Mutations in a minibinder against a putative membrane protein

The target is a putative membrane protein from Alphaproteobacteria, or possibly one domain of it.

Target sequence: MAKSDKQFLSDAIKGDNAEITLGQLAAEKGGSDVVRSFGQTLVTGHRKAKDEATTLAADLEVNVSEGIAGDAQQELEKLQHLAGSEFDKEFVSFMVTDHEKAISEFKEKAGEGNRQVPELAAKTLPTLQKHLELAQSLSGR

Starting binder sequence: DDEEIDAFFNLAEAALKIALKYKGKDPKSDNADEMIEMLESNLEKLKKKNKSGFKKEQKERFDQLEKELKKIKEKKKQ

Folding the sequences together gives this model.
């Protein structure tokens, strides 16, 4: 059974919280100017996504959290112990994997039809795909 | 150093590609506008990091990015 609309929305907001937190860390501690710039791009994009999801959460009476998921919390702890190019490689690698997972989840929700949460998921996909393409451009492959 | 300069070029070129992708679908798309701003920001950072002058290939990349940015901004005015 696919995730309920309310559960998806709650998880999406936690995902945005994680991206804002990790993006802010990279904007401040990234080893290169390009990774710091990418971090700020993630903050900006996910704040907008969070605002849209939070507005819909209010309409659907979904409680929202300022928390972040466990894997993002582990990534935050790991990054705090890294510096320079080691920070940059880890951050970019995480962002590729994280956005691939998010895109898969948002595509699944978007495919469920003509409801507000599936429509929000479909609307958000271009931003996630854009972030993935940017992360891939920085991954050094 | 050259690796960071190359990374800024890669990011700028990705931003341009994305901007062109979304501009045709919706000229006022937030995705296109955000990428145009990123492209502009990266070009300014490349200018500031170019203390010893661009190598030939880097200058060609830079000039092409500026040309494409100018075209995008002129079409946006119309």
């Amino acid at each position: 059974m696919a995730k309920s609309d309310k559960q998806f929305l709650s998880d999406a907001i936690k995902g945005d919280n994680a991206e804002i937190t990790l993006g802010q860390l990279a904007a401040e501690k990234g080893g290169s100017d390009v990774v710091r710039s990418f971090g700020q791009t993630l903050v900006t994009g996910h704040r907008k996504a969070k605002d849209e999801a939070t507005t819909l959460a209010a309409d659907l009476e979904v409680n929202v959290s300022e928390g972040i998921a466990g894997d993002a919390q582990q990534e935050l702890e790991k990054l705090q112990h890294l510096a320079g190019s080691e920070f940059d490689k880890e951050f970019v690698s995480f962002m590729v994997t994280d956005h691939e997972k998010a895109i898969s989840e948002f595509k699944e929700k978007a495919g469920e039809g003509n409801r507000q949460v599936p429509e929000l998921a479909a609307k958000t996909l271009p931003t996630l795909q854009k972030h993935l393409e940017l992360a891939q451009s920085l991954s050094g492959r | 150093d050259d690796e960071e300069i190359d990374a800024f070029f890669n990011l700028a070129e990705a931003a341009l590609k994305i901007a062109l992708k979304y501009k045709g679908k919706d000229p006022k798309s937030d995705n296109a506008d955000e990428m145009i701003e990123m492209l502009e920001s990266n070009l300014e950072k490349l200018k500031k990091k170019n203390k010893s002058g661009f190598k030939k290939e880097q200058k060609e990349r830079f000039d092409q990015l500026e040309k494409e940015l100018k075209k995008i901004k002129e079409k946006k005015k119309q």

All structures here were computed, and the effect of each mutation was judged from a model's assessment of the predicted interface, with nothing measured.

The first mutant changed the binder's tyrosine 22 to aspartate and glutamate 34 to glutamine, and it underperformed the starting design in silico. Tyr22, on helix 1, had rested against the target's Pro126, while Glu34, on helix 2, had formed a salt bridge with the target's Lys130. The model could not place the mutant reliably. Losing either the ring or the charge pair could have been responsible.

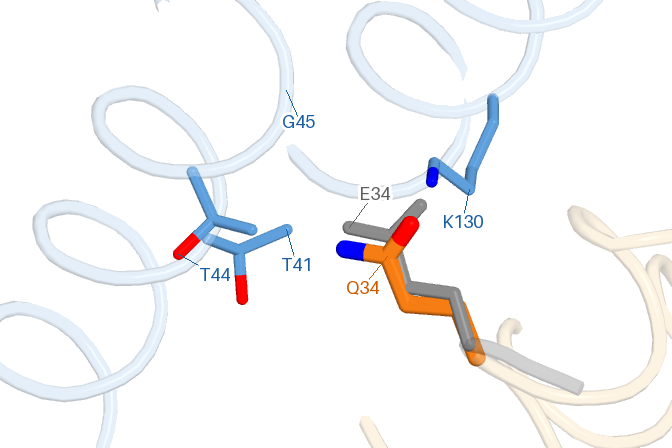
Glutamate 34 to glutamine near the target's Thr41, Thr44 and Lys130, with the old side chain gray, the new one orange and target residues blue. Only one of the repeated predictions is pictured each time, with dashes for its possible hydrogen bonds; only those that persist from model to model count as bonds in the text.

With phenylalanine 8 changed to leucine and methionine 35 to asparagine, the binder came out behind the start in the prediction, again without a dependable pose. Phe8 had lain against the target's Asp33 and Val34, and Met35 against its Lys130 and Leu134. A short, polar asparagine is a poor substitute for methionine beside a leucine, though the two mutations were not separated.

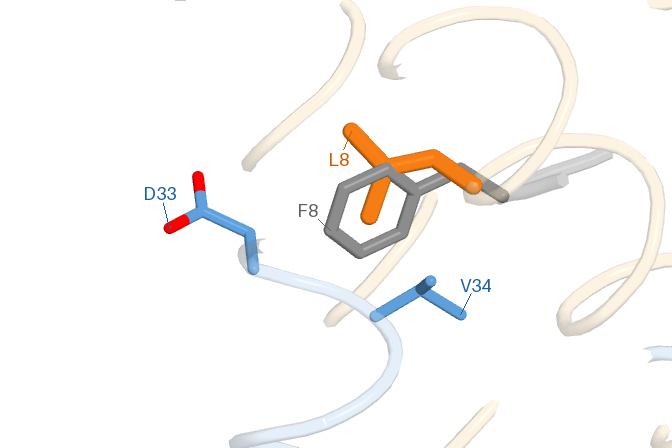
Phenylalanine 8 to leucine, with the target's Asp33 and Val34.

Changing isoleucine 18 to arginine and aspartate 30 to serine made binding less likely, by the model. Ile18 had touched the target's Lys130, Glu133 and Leu134, and Asp30 had paired with its Lys48. No clear binding mode emerged, perhaps because a hydrophobic contact and a salt bridge were given up together.

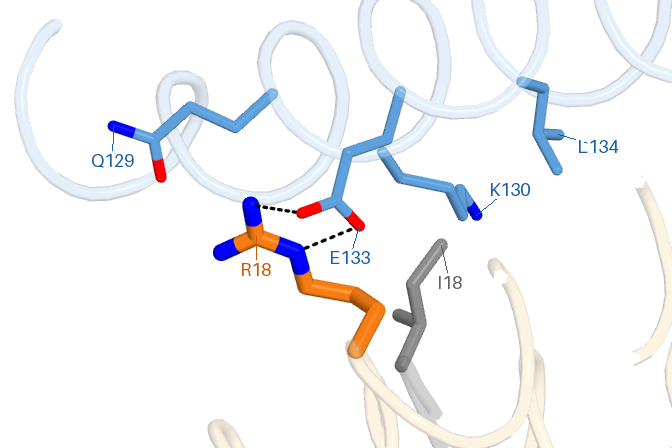
Isoleucine 18 to arginine, with the target's Lys130, Glu133 and Leu134.

Leucine 11 to phenylalanine, on helix 1, far outperformed the start in silico. Leucine had contacted the target's Val34, Leu134 and Leu138; the ring kept these and also reached Phe38, apparently filling a hydrophobic patch between target helices more completely. The binder's Lys45 gained a contact with the target's Asp33, while Glu4, Ala7 and Met38 each lost an interaction. This became the best design so far.

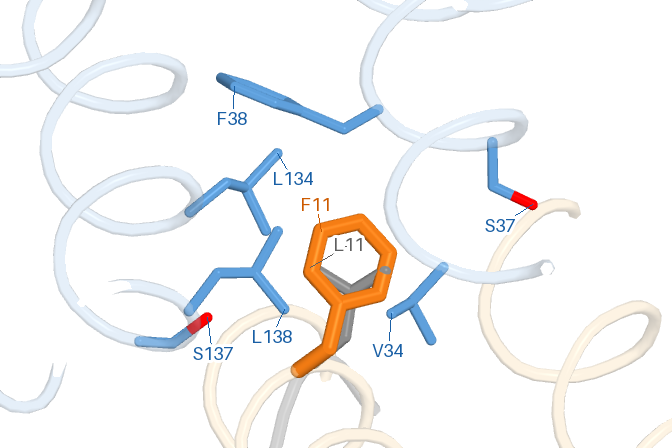
Leucine 11 to phenylalanine, among the target's Val34, Phe38, Leu134 and Leu138.

On that background, isoleucine 18 to threonine with asparagine 31 to arginine was expected to give a much weaker binder. The pose became uncertain. Threonine offered less hydrophobic surface to the target's Leu134, and where Asn31 had hydrogen-bonded to the target's Lys130, arginine brought a like charge. Either could have hurt.

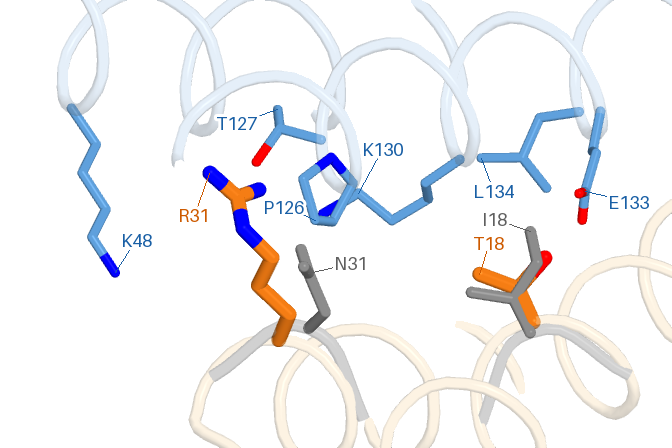
Isoleucine 18 to threonine and asparagine 31 to arginine, laid onto the earlier pose near the target's Lys48, Lys130 and Leu134.

A mutant carrying phenylalanine 11 to asparagine and serine 29 to threonine was far inferior by the score, and the model found no convincing placement. Ser29, in a binder loop, had made no lasting target contact. The likelier cause was therefore the exchange of the ring at position 11 for a small amide unsuited to hydrophobic surroundings.

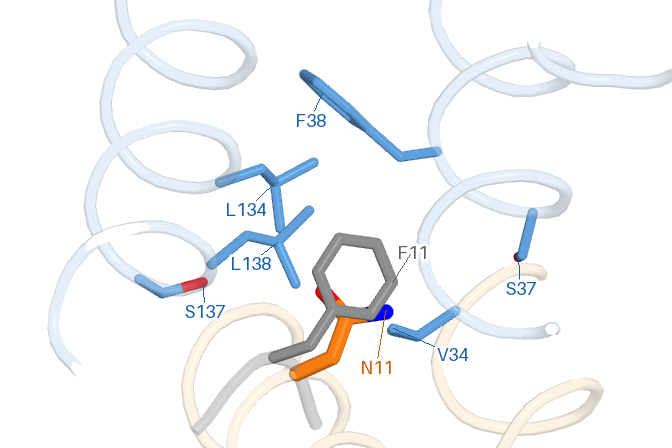
Phenylalanine 11 to asparagine, with the target's Val34, Phe38, Leu134 and Leu138.

Glutamate 34 to phenylalanine, together with asparagine 42 to phenylalanine, fell far behind in the prediction. These helix 2 residues had supplied a salt bridge to the target's Lys130 and a hydrogen bond to its Ser37. Phenylalanine can make neither, which may explain why the complex could no longer be modelled with confidence.

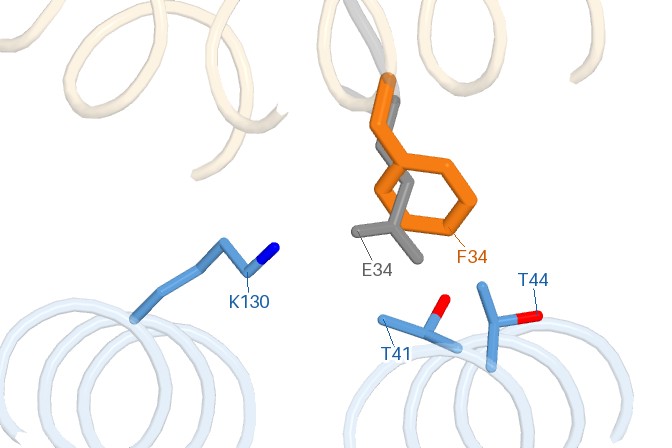
Glutamate 34 to phenylalanine, with the target's Thr41, Thr44 and Lys130.

Mutating glutamate 4 to alanine and tyrosine 22 to leucine left the binder much less likely to bind, by the model. Glu4 had only grazed the target's Ser32 and Tyr22 had met its Pro126; neither replacement held a contact. The binder's Asn10 and Lys45 also lost touch with the target's Ser137 and Asp33, although Asn31 gained a hydrogen bond to the target's Thr127. The shorter side chains may have loosened both ends of helix 1.

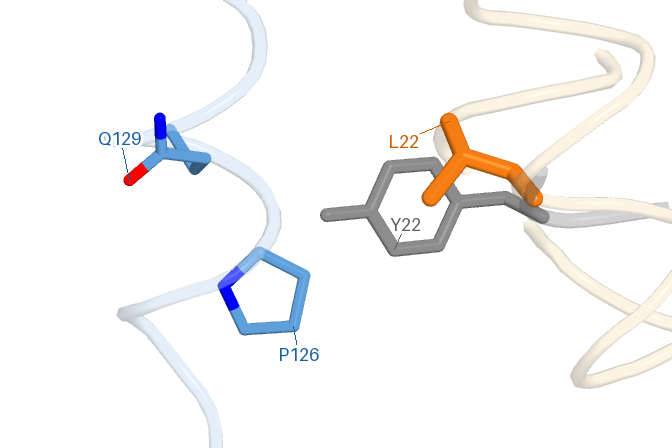
Tyrosine 22 to leucine, with the target's Pro126 and Gln129.

Glutamate 34 to methionine, made alone, underperformed heavily in silico and yielded no trustworthy pose. Methionine has similar reach but no charge, suggesting that this design relied on the salt bridge to the target's Lys130.

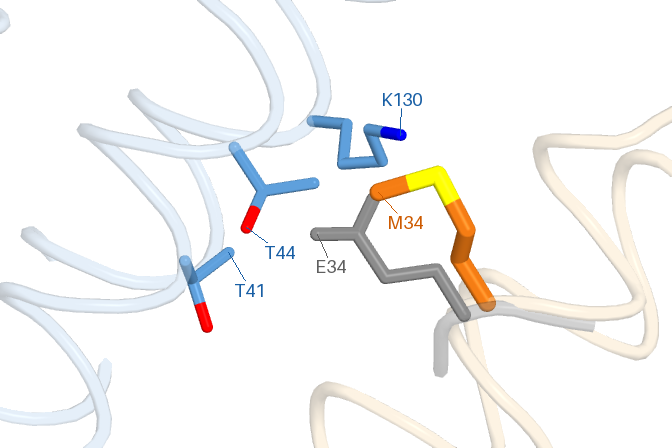
Glutamate 34 to methionine, with the target's Thr41, Thr44 and Lys130.

Alanine 7 to lysine and phenylalanine 8 to alanine together came out ahead in the prediction. Position 7 brushed the target's Leu138 both before and after. Ala8 gave up the ring's packing against the target's Asp33 and Val34, keeping only a light touch on Val34, while the binder's Met38 regained the target's Thr41. These contacts did not readily explain the gain, but the ring at position 8 was evidently dispensable here. Both mutations were carried forward.

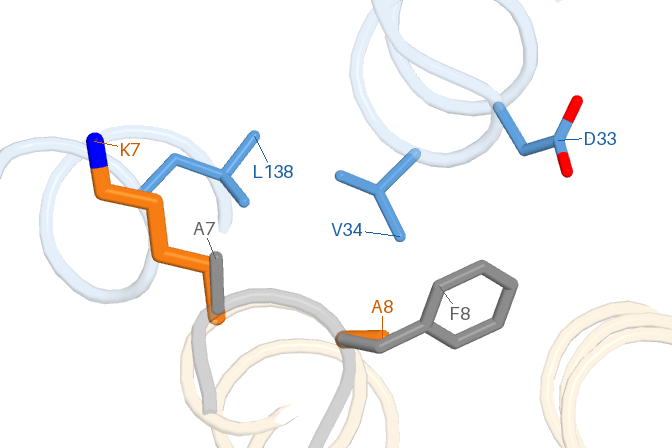
Phenylalanine 8 to alanine and alanine 7 to lysine, with the target's Asp33, Val34 and Leu138.

Returning alanine 8 to phenylalanine while changing tyrosine 22 to valine was predicted to give a far weaker binder, with no settled pose. Earlier designs had accommodated Phe8, so suspicion fell on Val22, possibly too short to reach the target's Pro126. That mutation was not tested alone, however.

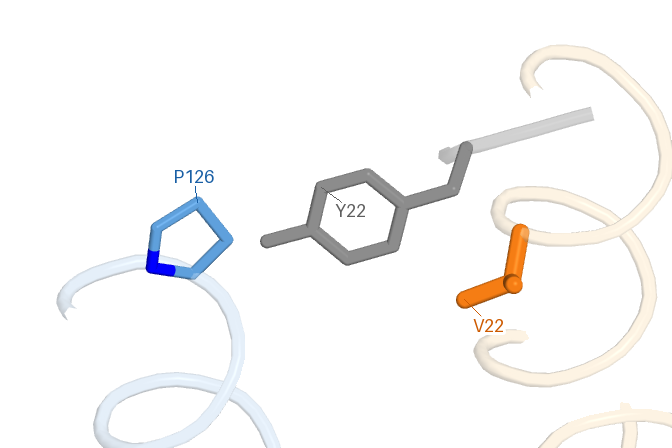
Tyrosine 22 to valine, with the target's Pro126.

Asparagine 31 to aspartate with lysine 45 to alanine scored about level with the best design so far and was not kept. Asp31 lost the hydrogen bond to the target's Lys130, Ala45 only skimmed the target's Asp33, and the binder's Tyr22 stopped packing against the target's Pro126. None of these interactions seemed essential in this setting.

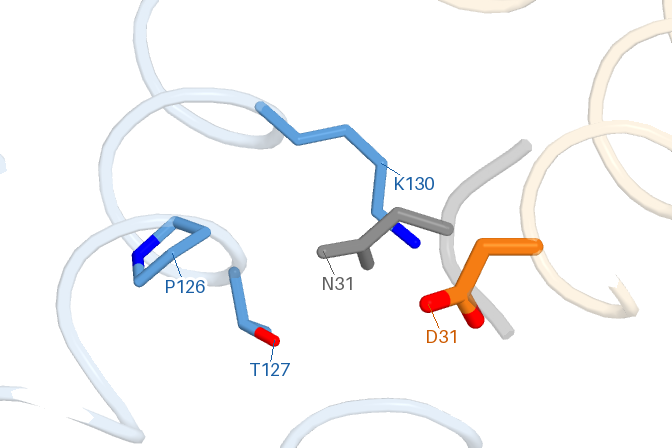
Asparagine 31 to aspartate, with the target's Pro126, Thr127 and Lys130.

The combination of alanine 14 to phenylalanine and isoleucine 18 to tyrosine was markedly inferior by the score. Ala14 had sat just within reach of the target's Glu133, Leu134 and Ser137, and Ile18, a helical turn away, had packed against the same target helix. The model could not dock the mutant convincingly, perhaps because there was too little room for the rings.

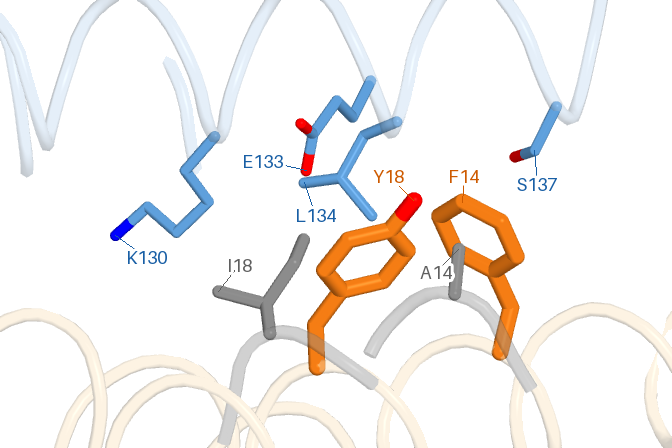
Isoleucine 18 to tyrosine and alanine 14 to phenylalanine, with the target's Lys130, Glu133, Leu134 and Ser137.

Asparagine 10 to arginine, paired with asparagine 31 to glutamate, was expected to make a stronger binder. Arg10 kept the contact with the target's Ser137 and added hydrogen bonds to the backbone of Ser137 and Ser139, where a target helix ends and exposed carbonyls can welcome a positive side chain. Glu31 traded the hydrogen bond to the target's Lys130 for a salt bridge with its Lys48. The binder's Phe11 and Met38 gained the target's Ser37, while Met38 left the target's Thr41 and Tyr22 no longer packed on its Pro126. Either mutation could have driven the gain, and the pair became part of the best design so far.

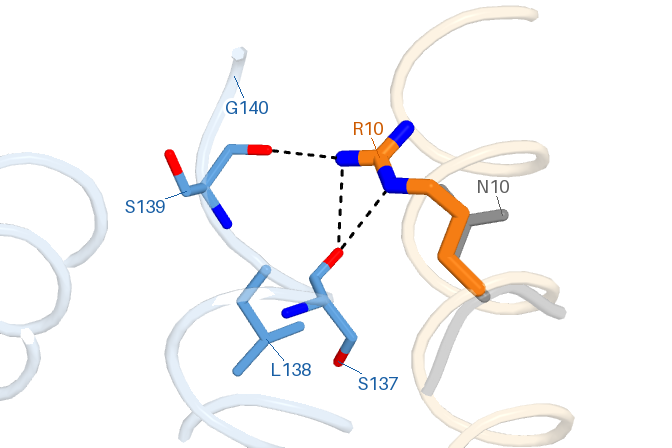
Asparagine 10 to arginine, with the target's Ser137, Leu138, Ser139 and Gly140.

Aspartate 30 to glutamate with glutamate 34 to methionine made little difference in silico and was not adopted. Position 30 held no stable contact in either form. Met34 lay against the target's Thr44 instead of pairing with Lys130. The binder's Asn42 gained a contact, while Met35 and Met38 each lost one and Tyr22 lost a hydrogen bond to the backbone of the target's Pro126. Met34 had been very costly earlier, so perhaps the interactions acquired since then made the salt bridge less necessary.

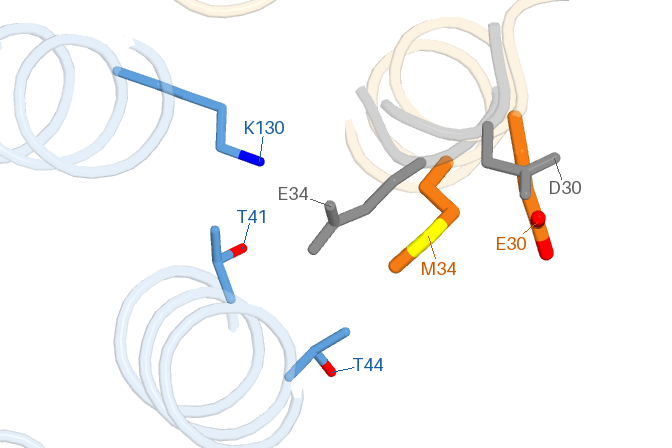
Glutamate 34 to methionine and aspartate 30 to glutamate, with the target's Thr41, Thr44 and Lys130.

After lysine 45 to leucine and phenylalanine 62 to tyrosine, the binder was less likely to bind, by the model. Leu45 still touched the target's Asp33, though without a complementary charge, and position 62 on helix 3 stayed off the interface. The binder's Phe11, Met38 and Asn42 all lost the target's Ser37, with Met38 shifting to Thr41. Since alanine had been tolerated at position 45, this rearrangement seemed a better explanation than the lost charge alone.

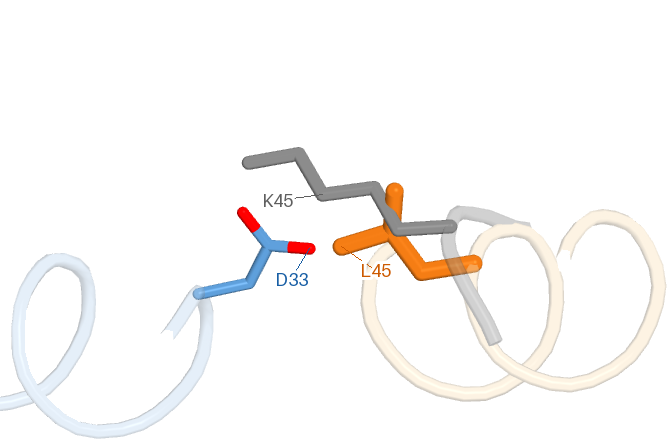
Lysine 45 to leucine, with the target's Asp33.

Serine 41 to isoleucine, on helix 2, left the prediction essentially unchanged and was set aside. Neither side chain engaged the target consistently, so the added hydrophobic surface presumably had nothing to meet.

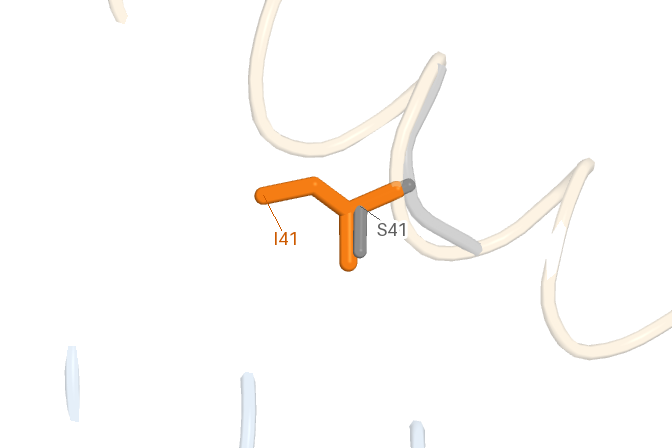
Serine 41 to isoleucine, with no target residue close enough to be drawn.

Aspartate 30 to glutamate with glutamine 64 to serine was roughly equal by the score and was not retained. Neither position, the latter on helix 3, made a persistent target contact before or after. The binder's Tyr22 lost its hydrogen bond to the target's Pro126 at no evident cost.

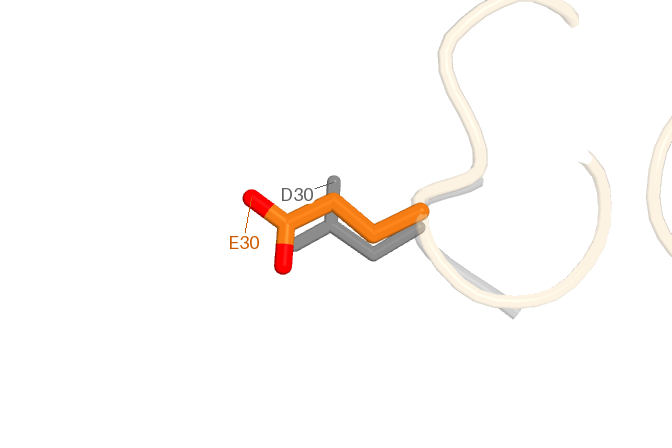
Aspartate 30 to glutamate, with no target residue near enough to be shown.

The best design overall carried alanine 7 to lysine, phenylalanine 8 to alanine, asparagine 10 to arginine, leucine 11 to phenylalanine and asparagine 31 to glutamate. It far outperformed the start in silico, and its interface was modelled with confidence.

Final binder sequence: DDEEIDKAFRFAEAALKIALKYKGKDPKSDEADEMIEMLESNLEKLKKKNKSGFKKEQKERFDQLEKELKKIKEKKKQ

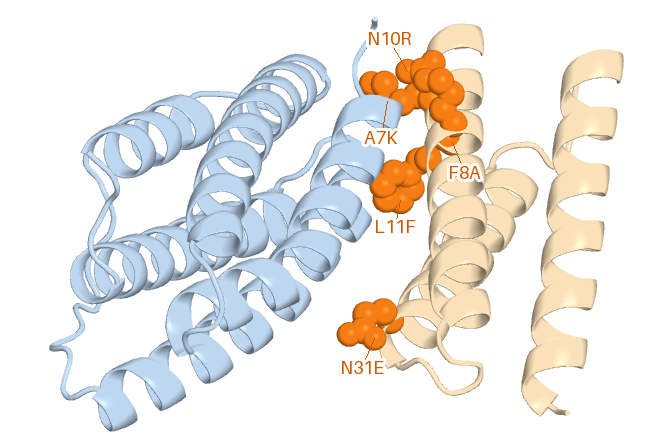
The whole final complex, with the target pale blue, the binder pale orange and side chains that differ from the start as orange spheres.

For this target, the predictions favor above all an aromatic side chain at binder position 11, set among the target's Val34, Phe38, Leu134 and Leu138. Around it they favor a small residue at 14 and hydrophobic residues at 18, 35 and 38, along the target's Lys130 and Leu134. Position 8 can be small. Tyrosine appears worth keeping at 22, although its contact with the target's Pro126 varied and it was never replaced alone.

At the polar rim, the favored binder residues are Arg10 for the backbone of the target's Ser137 and Ser139, Glu31 for its Lys48, Glu34 for its Lys130, Asn42 for its Ser37, and Lys45 and Lys49 near its Asp33. Of these, only Glu34 was changed in isolation, and its importance seemed to depend on the rest of the design. Mostly on the evidence of paired mutations, the predictions argue against polar side chains at 11, 18 or 35, rings at 14 and 18, a positive charge at 31, and phenylalanines in place of the polar contacts at 34 and 42. Mutations at positions that did not engage the target brought no predicted gain.